Client: How does an antibody grip a largely helical surface crowded with carboxylates, with a few positive charges and hydrophobic side chains among them? That is the problem posed by bacterial D-alanine--poly(phosphoribitol) ligase subunit 2.

The target sequence is MEKVRDFVTEYIQREYTISEQMDIMELNYIETGYIDSLGLVQFIATIEDEFAIEFTEDELENPDIKVVGKLIHLIEKKIDGREM

The starting Fv is VH: QVQLQQSDAELVKPGASVKISCKASGYTSTTPKMHWVKQKPEQGLEWIGYIIPLVGFTKYNEKFKGKATLTADKSSSTAYMQLNSLTSEDSAVYFCKMGAFHYWGQGTTLTVSS VL: DIVMTQSQKFMSTSLGNRVSVTCKASQNVGYSLAWFQQKPGQSPKTLIYSASNRHSGVPDRFTGSGSGTDFTLTINNVQSEDLAEYFCQQSRNLPRTFGGGTKLEIK

Structure prediction before any mutation:
């Protein structure tokens, strides 16, 4: 669980400059412009690679995937094999 | 079941180019990275780069920039690696590896000899 | 580039024993560490991803541990089919880099 949070938050912070005052778990990294649509494809592909998972088309279209905390939750569920 | 099928072994002369293929089957997603890895006999593994076939985005190990060119054809679910200006140092087994689920191709042996 | 060091190139053991293969990173890679098994004449097979998660179909006698710079693959109750070379790979930074490998022999 901590692995997923550390990976996702570090990826965003390393690839893009994030304000120190921001609650990163509530960050919508698409709407704020930190990651554009090409960046999203790269990010998703990197997550799939890191955690040996595959996102479905429905999951990728769900706006929750654009919010850091909700993305982390989805990744954790897919690792555990829980139904979404 | 995901399967990665690579093209047959190649025997080529120095200075030539070769294009190795990696065909994926058994899955429907186009977002996974396709990695390429070099292994010389009795030596370690070297990461060459990846392509994201959906968008054609590539990243290369700086060591292989200019040597390798990664492309993909989404309609045939096939990734390609072209190796240029071949020398004996390029003789190796080359693997493709899908990023999601971590499946490996069977390897393609390249022999560069005069 | 992050250097991955497997200090033992060669290990020998007997059936049923426990062995530990170590991997050390030259800088922090978090949990972004995988273990691969390569049997003679075959392509690599993923055993462990994310430092400690077993890949599908991998027996639970294979366990991965560690984070940051020091990682261990432990093989309990070694079987004859475990004759292979074992590699670690970090994926935190590009270029991805592999350890030099550890060849396991079974007496």
């Amino acid at each position: 669980m901590e692995k997923v949070r550390d990976f996702v938050t570090e990826y965003i912070q390393r690839e893009y400059t994030i304000s120190e005052q921001m609650d990163i778990m509530e960050l919508n990294y698409i709407e704020t412009g930190y990651i554009d649509s090409l960046g999203l494809v790269q990010f998703i592909a990197t997550i799939e690679d890191e955690f040996a998972i595959e996102f479905t088309e429905d999951e990728l279209e769900n706006p929750d995937i654009k919010v850091v905390g909700k993305l982390i939750h989805l990744i954790e569920k897919k690792i555990d094999g829980r139904e979404m | 079941q995901v399967q990665l099928q690579q093209s047959d072994a190649e025997l080529v002369k120095p200075g030539a180019s070769v294009k190795i293929s990696c065909k994926a089957s058994g899955y429907t997603s186009t977002t996974p990275k396709m990695h390429w890895v070099k292994q010389k006999p009795e030596q370690g593994l070297e990461w060459i780069g990846y392509i994201i076939p959906l968008v054609g985005f590539t990243k290369y190990n700086e060591k292989f920039k200019g040597k390798a060119t990664l492309t993909a054809d989404k309609s045939s679910s096939t990734a390609y690696m072209q190796l240029n200006s071949l020398t004996s140092e390029d003789s190796a087994v080359y693997f493709c590896k899908m990023g999601a689920f971590h499946y490996w191709g069977q390897g393609t042996t390249l022999t560069v000899s005069s | 580039d992050i250097v991955m060091t497997q200090s033992q190139k060669f290990m020998s053991t007997s059936l049923g024993n426990r062995v530990s293969v170590t991997c050390k990173a030259s800088q922090n890679v978090g949990y972004s560490l995988a273990w691969f098994q390569q049997k003679p004449g075959q392509s690599p097979k993923t055993l462990i991803y994310s430092a400690s998660n077993r890949h599908s179909g991998v027996p639970d006698r294979f366990t991965g541990s560690g984070s940051g710079t020091d990682f261990t693959l432990t093989i309990n109750n070694v079987q004859s089919e475990d004759l292979a070379e074992y590699f670690c790979q970090q994926s935190r930074n590009l270029p991805r880099t592999f350890g030099g490998g550890t060849k396991l022999e079974i007496k």

Consultant: Burying a charged group costs hydration, which an opposite charge or a hydrogen bond can repay. Every structure here is computed, and every verdict on binding is a prediction from a modeled interface, not a measurement. Numbering runs sequentially along each chain. Binder residues carry VH or VL, and unlabelled residues are the target's. Each variant is built on, and compared with, the incumbent, the best design so far.

Client: What does VH V55M do?

Consultant: It ranks lower. In CDR-H2, VH V55 rests against both L38 and V41, whereas methionine keeps only V41. A compact, branched side chain seems to fit this hydrophobic patch better than a long, flexible one.

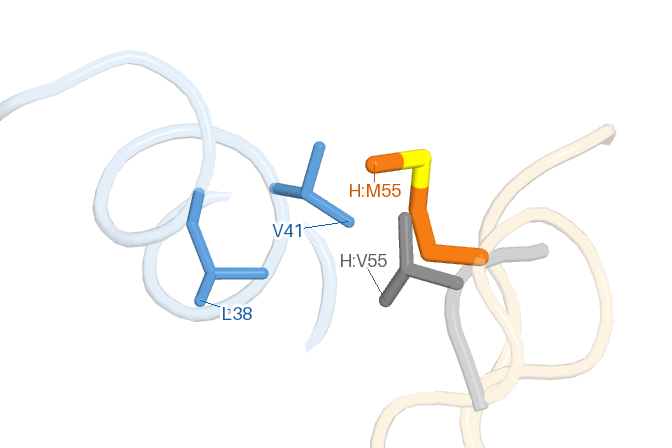
VH V55M beside L38 and V41, with the old side chain gray, the new one orange and target residues blue. Throughout, dashed lines are the polar contacts of just the one model drawn; only those that persist from model to model count as bonds in the text.

Client: And VH P32I/F57L with VL Y31D?

Consultant: That variant ranks far lower. Originally VH P32 grazes E48, VH F57 lies against Q42, and VL Y31 against K3. The variant has no reliable docking arrangement, so there are no new contacts to read. Losing aromatic surface may matter, but no single substitution can be blamed.

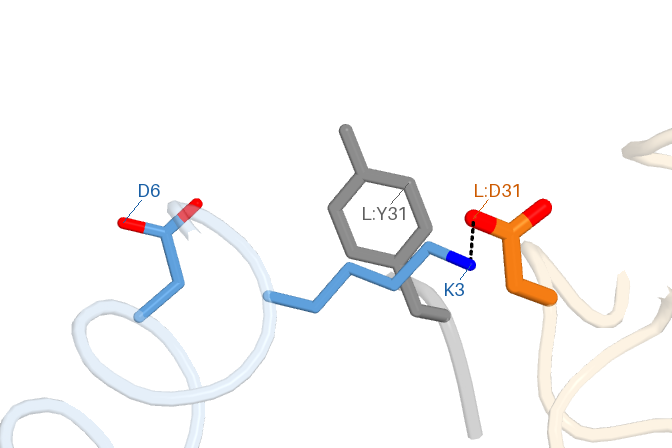
VL Y31D with K3 and D6.

Client: What about VH T31E/G99K with VL S50D?

Consultant: Computed binding goes down sharply. VH T31 normally hydrogen-bonds to E48, VH G99 sits at the edge of E48 and D49, and the VL S50 backbone bonds to K3. The variant's placement is too uncertain to interpret. Glutamate facing E48 could be repulsive, though it is not tested alone.

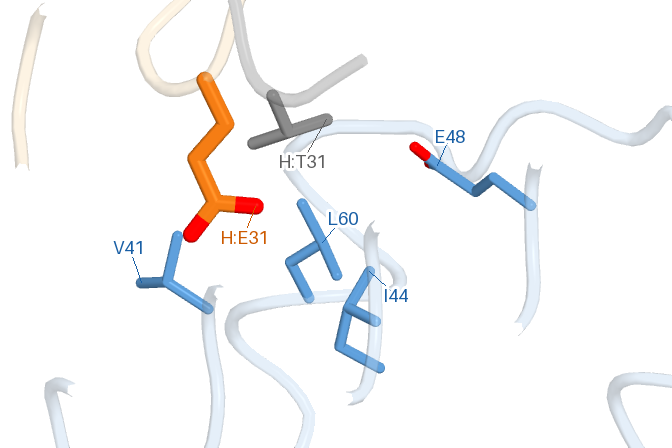
VH T31E with V41, I44, E48 and L60.

Client: How does VH A100Y/F101H with VL R96V fare?

Consultant: It ranks about the same. In CDR-H3, tyrosine lies against D49, which alanine only brushes. Histidine trades phenylalanine's contact with A52, I53 and E54 for contact with E50 and a hydrogen bond to the D49 backbone. VL R96V gives up a salt bridge to D49, while VL R92 gains one to D6. Gains and losses may cancel, and the starting design stays.

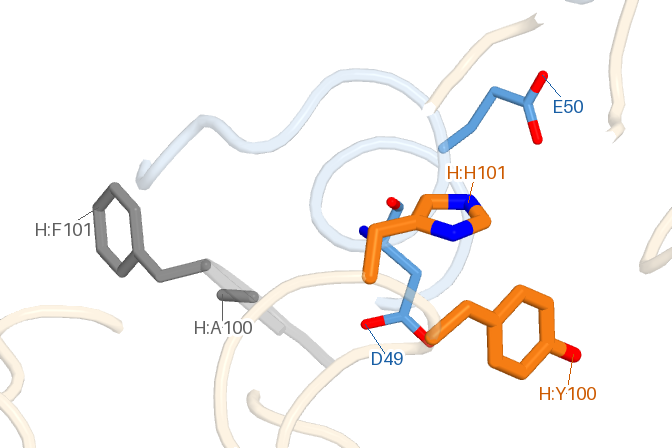
VH A100Y/F101H with D49 and E50, the old binder laid onto the new pose.

Client: What comes of VH K33R/F101R with VL S52D?

Consultant: This is predicted to bind better. VH R33 keeps lysine's hydrogen bond to T46 and adds a salt bridge to D49. VH R101 replaces nonpolar contact with a salt bridge to E54, although it comes close to the like-charged R82. VL D52 turns a hydrogen bond with K3 into a salt bridge. Charge matching is a plausible explanation, but the credit belongs to the set, which becomes the incumbent.

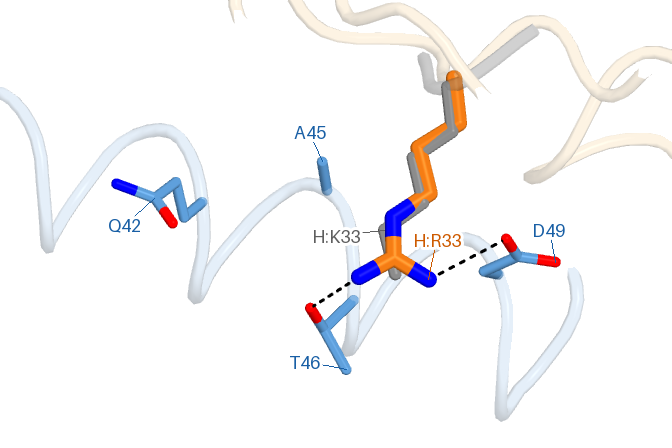
VH K33R with Q42, A45, T46 and D49.

Client: What happens with VH T28K?

Consultant: Computed binding is about level, so the incumbent stays. Threonine in CDR-H1 hydrogen-bonds to E54, while lysine finds no lasting partner, and VH S29 loses its bond to E48. Adding positive charge near an acid does not guarantee a salt bridge.

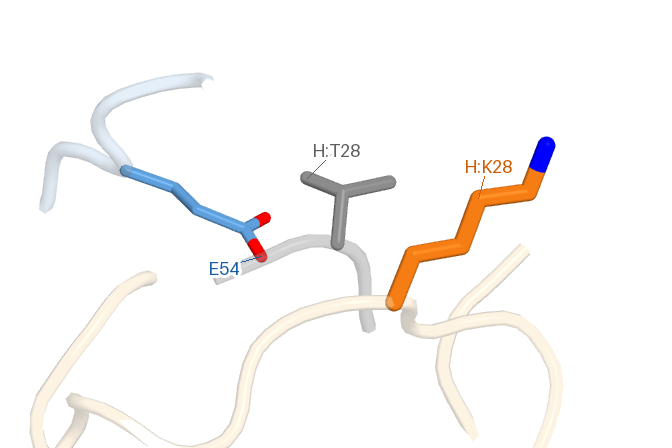
VH T28K with E54.

Client: And VH G99P?

Consultant: It is predicted to impair binding greatly. Glycine only skims D49, and the proline variant cannot be placed with confidence. Proline restricts the backbone, so I suspect it distorts CDR-H3.

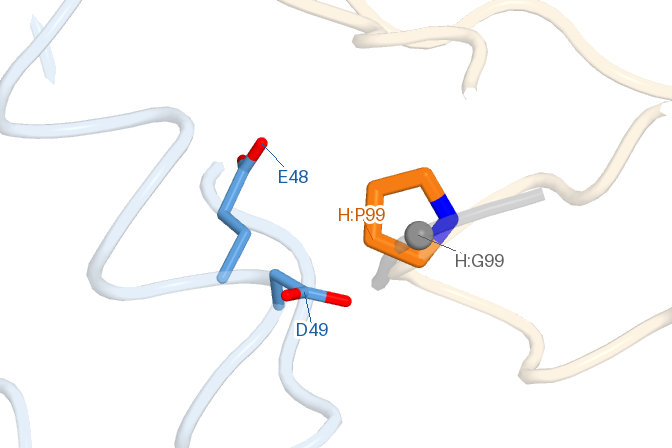
VH G99P with E48 and D49.

Client: What is the verdict on VL G30R?

Consultant: Computed binding goes up. Glycine in CDR-L1 has no stable contact, whereas arginine lies along D6 and E10 and forms a salt bridge with D6. Elsewhere, VH H102 gains a hydrogen bond to D49 and VL S50 meets F51. The long cation appears to reach an underused acidic patch, and it is carried forward.

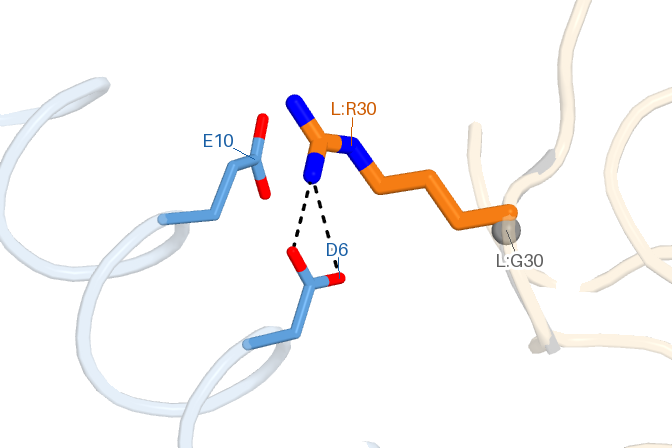
VL G30R with D6 and E10.

Client: How about VL N93D?

Consultant: The ranking is essentially unchanged, and it is not kept. In CDR-L3, a hydrogen bond to R14 becomes a salt bridge. Perhaps the extra attraction only repays the cost of stripping water from the charges.

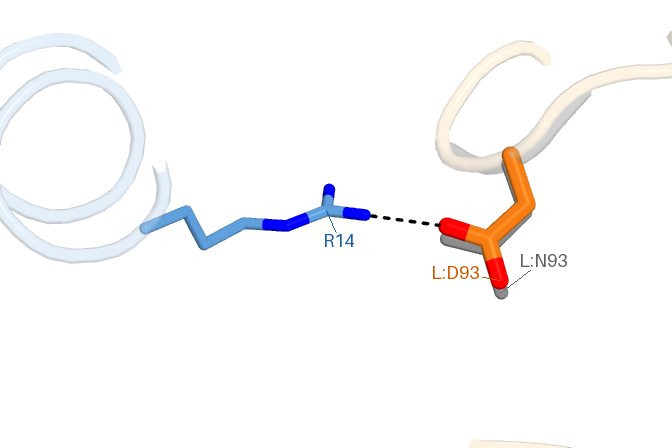
VL N93D with R14.

Client: What does VH P32Y do?

Consultant: It is predicted to improve binding and joins the incumbent. Tyrosine, like proline, hardly meets E48, so direct contact does not explain this. Nearby, VH T28 gains contact with T56 and VH T31 with I44, while VL R92 loses a backbone bond to R14. I infer that CDR-H1 settles differently against the target.

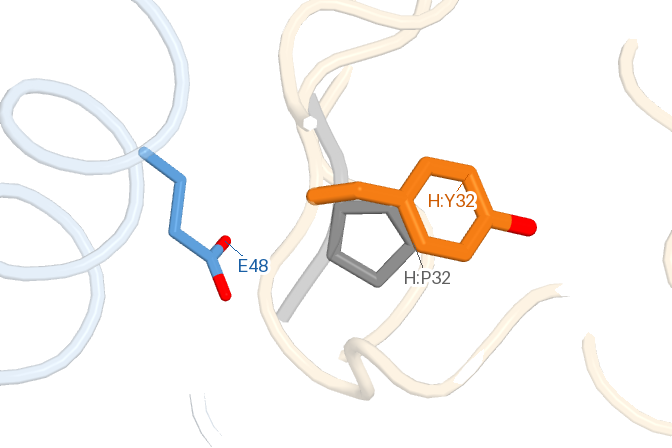
VH P32Y with E48.

Client: And VL Y31M?

Consultant: That ranks much lower. Methionine still lies against K3, as tyrosine does, but on the other chain VH T28 loses packing with E54 and T56, and VH T30 with E57. The aromatic ring may help seat the whole Fv, though the local contacts do not explain so large a drop.

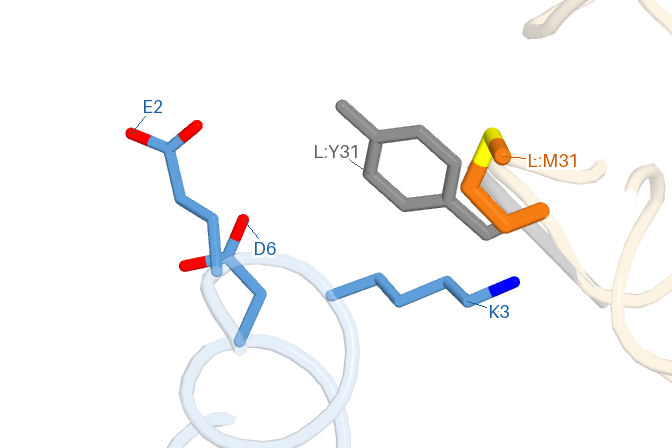
VL Y31M with E2, K3 and D6.

Client: What about VL N93Q?

Consultant: Predicted binding holds about steady, and the incumbent remains. Asparagine now only brushes R14, and glutamine has no consistent contact. VL R30 also loses its salt bridge to D6 without evident cost, so that bridge may not be the whole of the arginine's benefit.

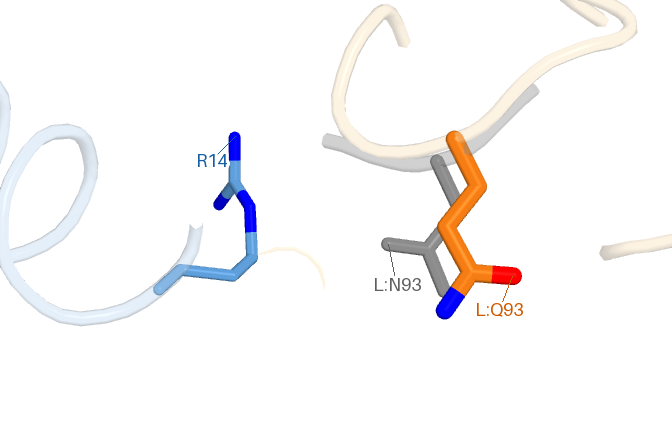
VL N93Q with R14.

Client: How does VH S29N compare?

Consultant: It is predicted to bind worse. Serine hydrogen-bonds to E48 and, through its backbone, to E54, which it also rests against. Asparagine bonds to the F55 backbone instead, and VH T28 loses its hold on E54 and T56. The larger side chain probably shifts the loop.

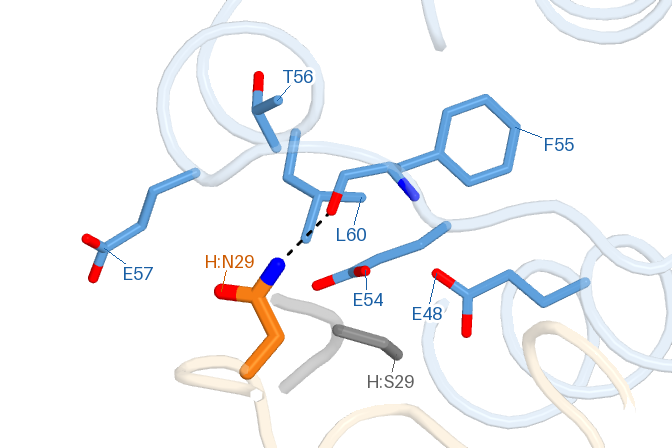
VH S29N with E48, E54, F55, T56, E57 and L60.

Client: What happens with VH R33Q?

Consultant: It ranks level with the incumbent, which stays. Glutamine retains the T46 hydrogen bond and A45 contact but loses the salt bridge to D49. VH K97 pairs with D49 instead, possibly compensating. The VH T28 contacts with E54 and T56 are lost or rearranged here too, so their loss alone cannot explain the declines in other variants.

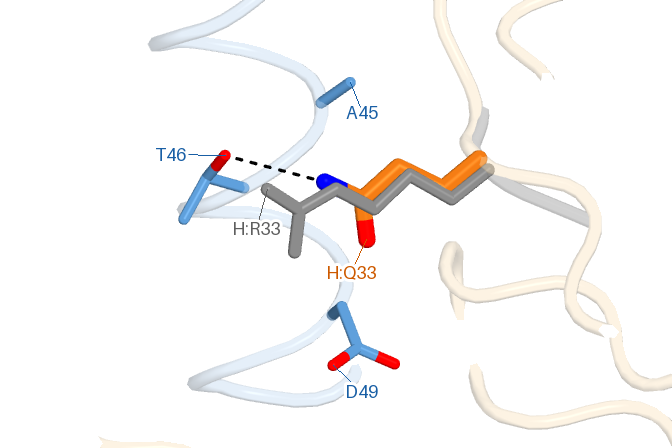
VH R33Q with A45, T46 and D49.

Client: And VH S29R?

Consultant: Computed binding goes down. Arginine forms a salt bridge with E48, bonds to the F55 backbone and reaches L60. Like asparagine, however, it gives up serine's contacts with E54, and VH Y27 engages that residue instead. A small side chain seems to suit this spot better than a new charge pair.

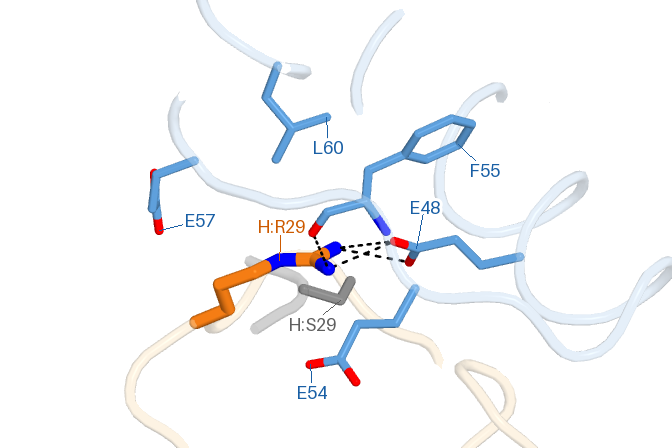
VH S29R with E48, E54, F55, E57 and L60, the old binder laid onto the new pose.

Client: What comes of VH G99P/A100V with VL R30K?

Consultant: It is predicted to bind far worse. Proline contacts D49, but valine loses alanine's contact with E48. Lysine pairs with E10 in place of arginine's bridge to D6, and CDR-H1 loses packing against E54, T56 and E57. Proline is the leading suspect, since it ranks far lower on its own.

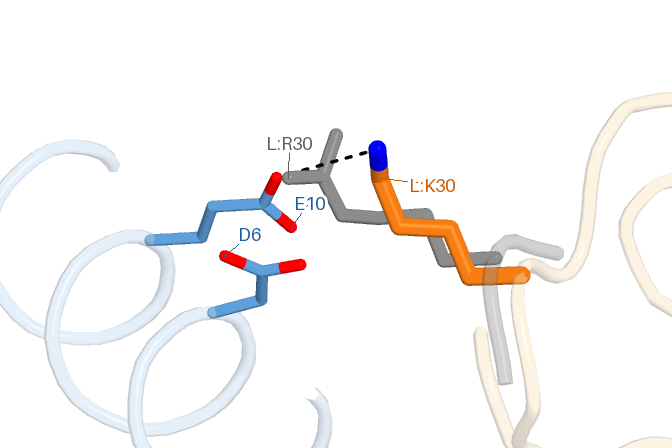
VL R30K with D6 and E10.

Client: How does VH Y27R with VL R30N/Y31Q fare?

Consultant: It ranks lower. At VH position 27, either side chain only skims E54. VL N30 offers a hydrogen bond to E10 in place of the D6 salt bridge, and VL Q31 still meets K3 but lacks the ring. The CDR-L1 substitutions are plausible causes, though their effects cannot be separated.

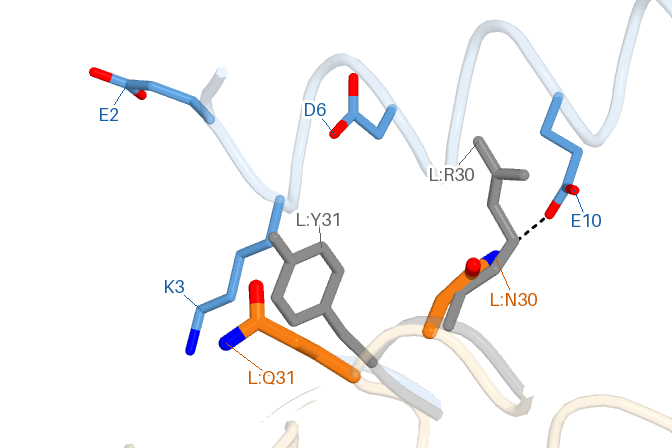
VL R30N/Y31Q with E2, K3, D6 and E10.

Client: Which design is best overall?

Consultant: The one carrying VH P32Y/K33R/F101R and VL G30R/S52D. It ranks far higher than the start, with a confidently predicted interface.

Its sequence is VH: QVQLQQSDAELVKPGASVKISCKASGYTSTTYRMHWVKQKPEQGLEWIGYIIPLVGFTKYNEKFKGKATLTADKSSSTAYMQLNSLTSEDSAVYFCKMGARHYWGQGTTLTVSS VL: DIVMTQSQKFMSTSLGNRVSVTCKASQNVRYSLAWFQQKPGQSPKTLIYSADNRHSGVPDRFTGSGSGTDFTLTINNVQSEDLAEYFCQQSRNLPRTFGGGTKLEIK

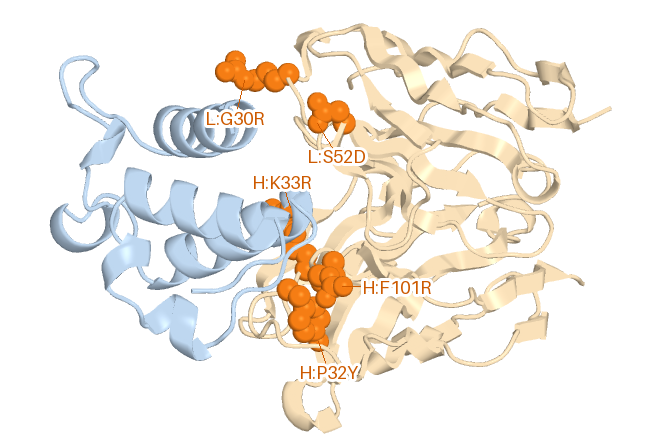
The whole final complex, with the target pale blue, the binder pale orange and side chains that differ from the start as orange spheres.

Client: So what does this target want from a binder?

Consultant: The predictions favor charges placed within reach of a partner. Arginine at VL 30, facing D6 and E10, has the clearest support. VH R33 at D49, VH R101 at E54 and VL D52 at K3 help as a set, although glutamine serves about as well at VH 33. VL R96 and VH H35 also engage D49, while VL S32 and VL S91 hydrogen-bond to E50.

Shape appears to matter as well. The models favor a small serine at VH 29 between E48 and E54, compact valine at VH 55 against L38 and V41, and tyrosine at VL 31 against K3. Tyrosine at VH 32 seems to help indirectly. They argue against proline at VH 99, larger side chains at VH 29, and methionine at VH 55 or VL 31. Extra charge at VH 28 or VL 93 brings no predicted gain, so a new charge is best judged by what it pairs with and what it displaces.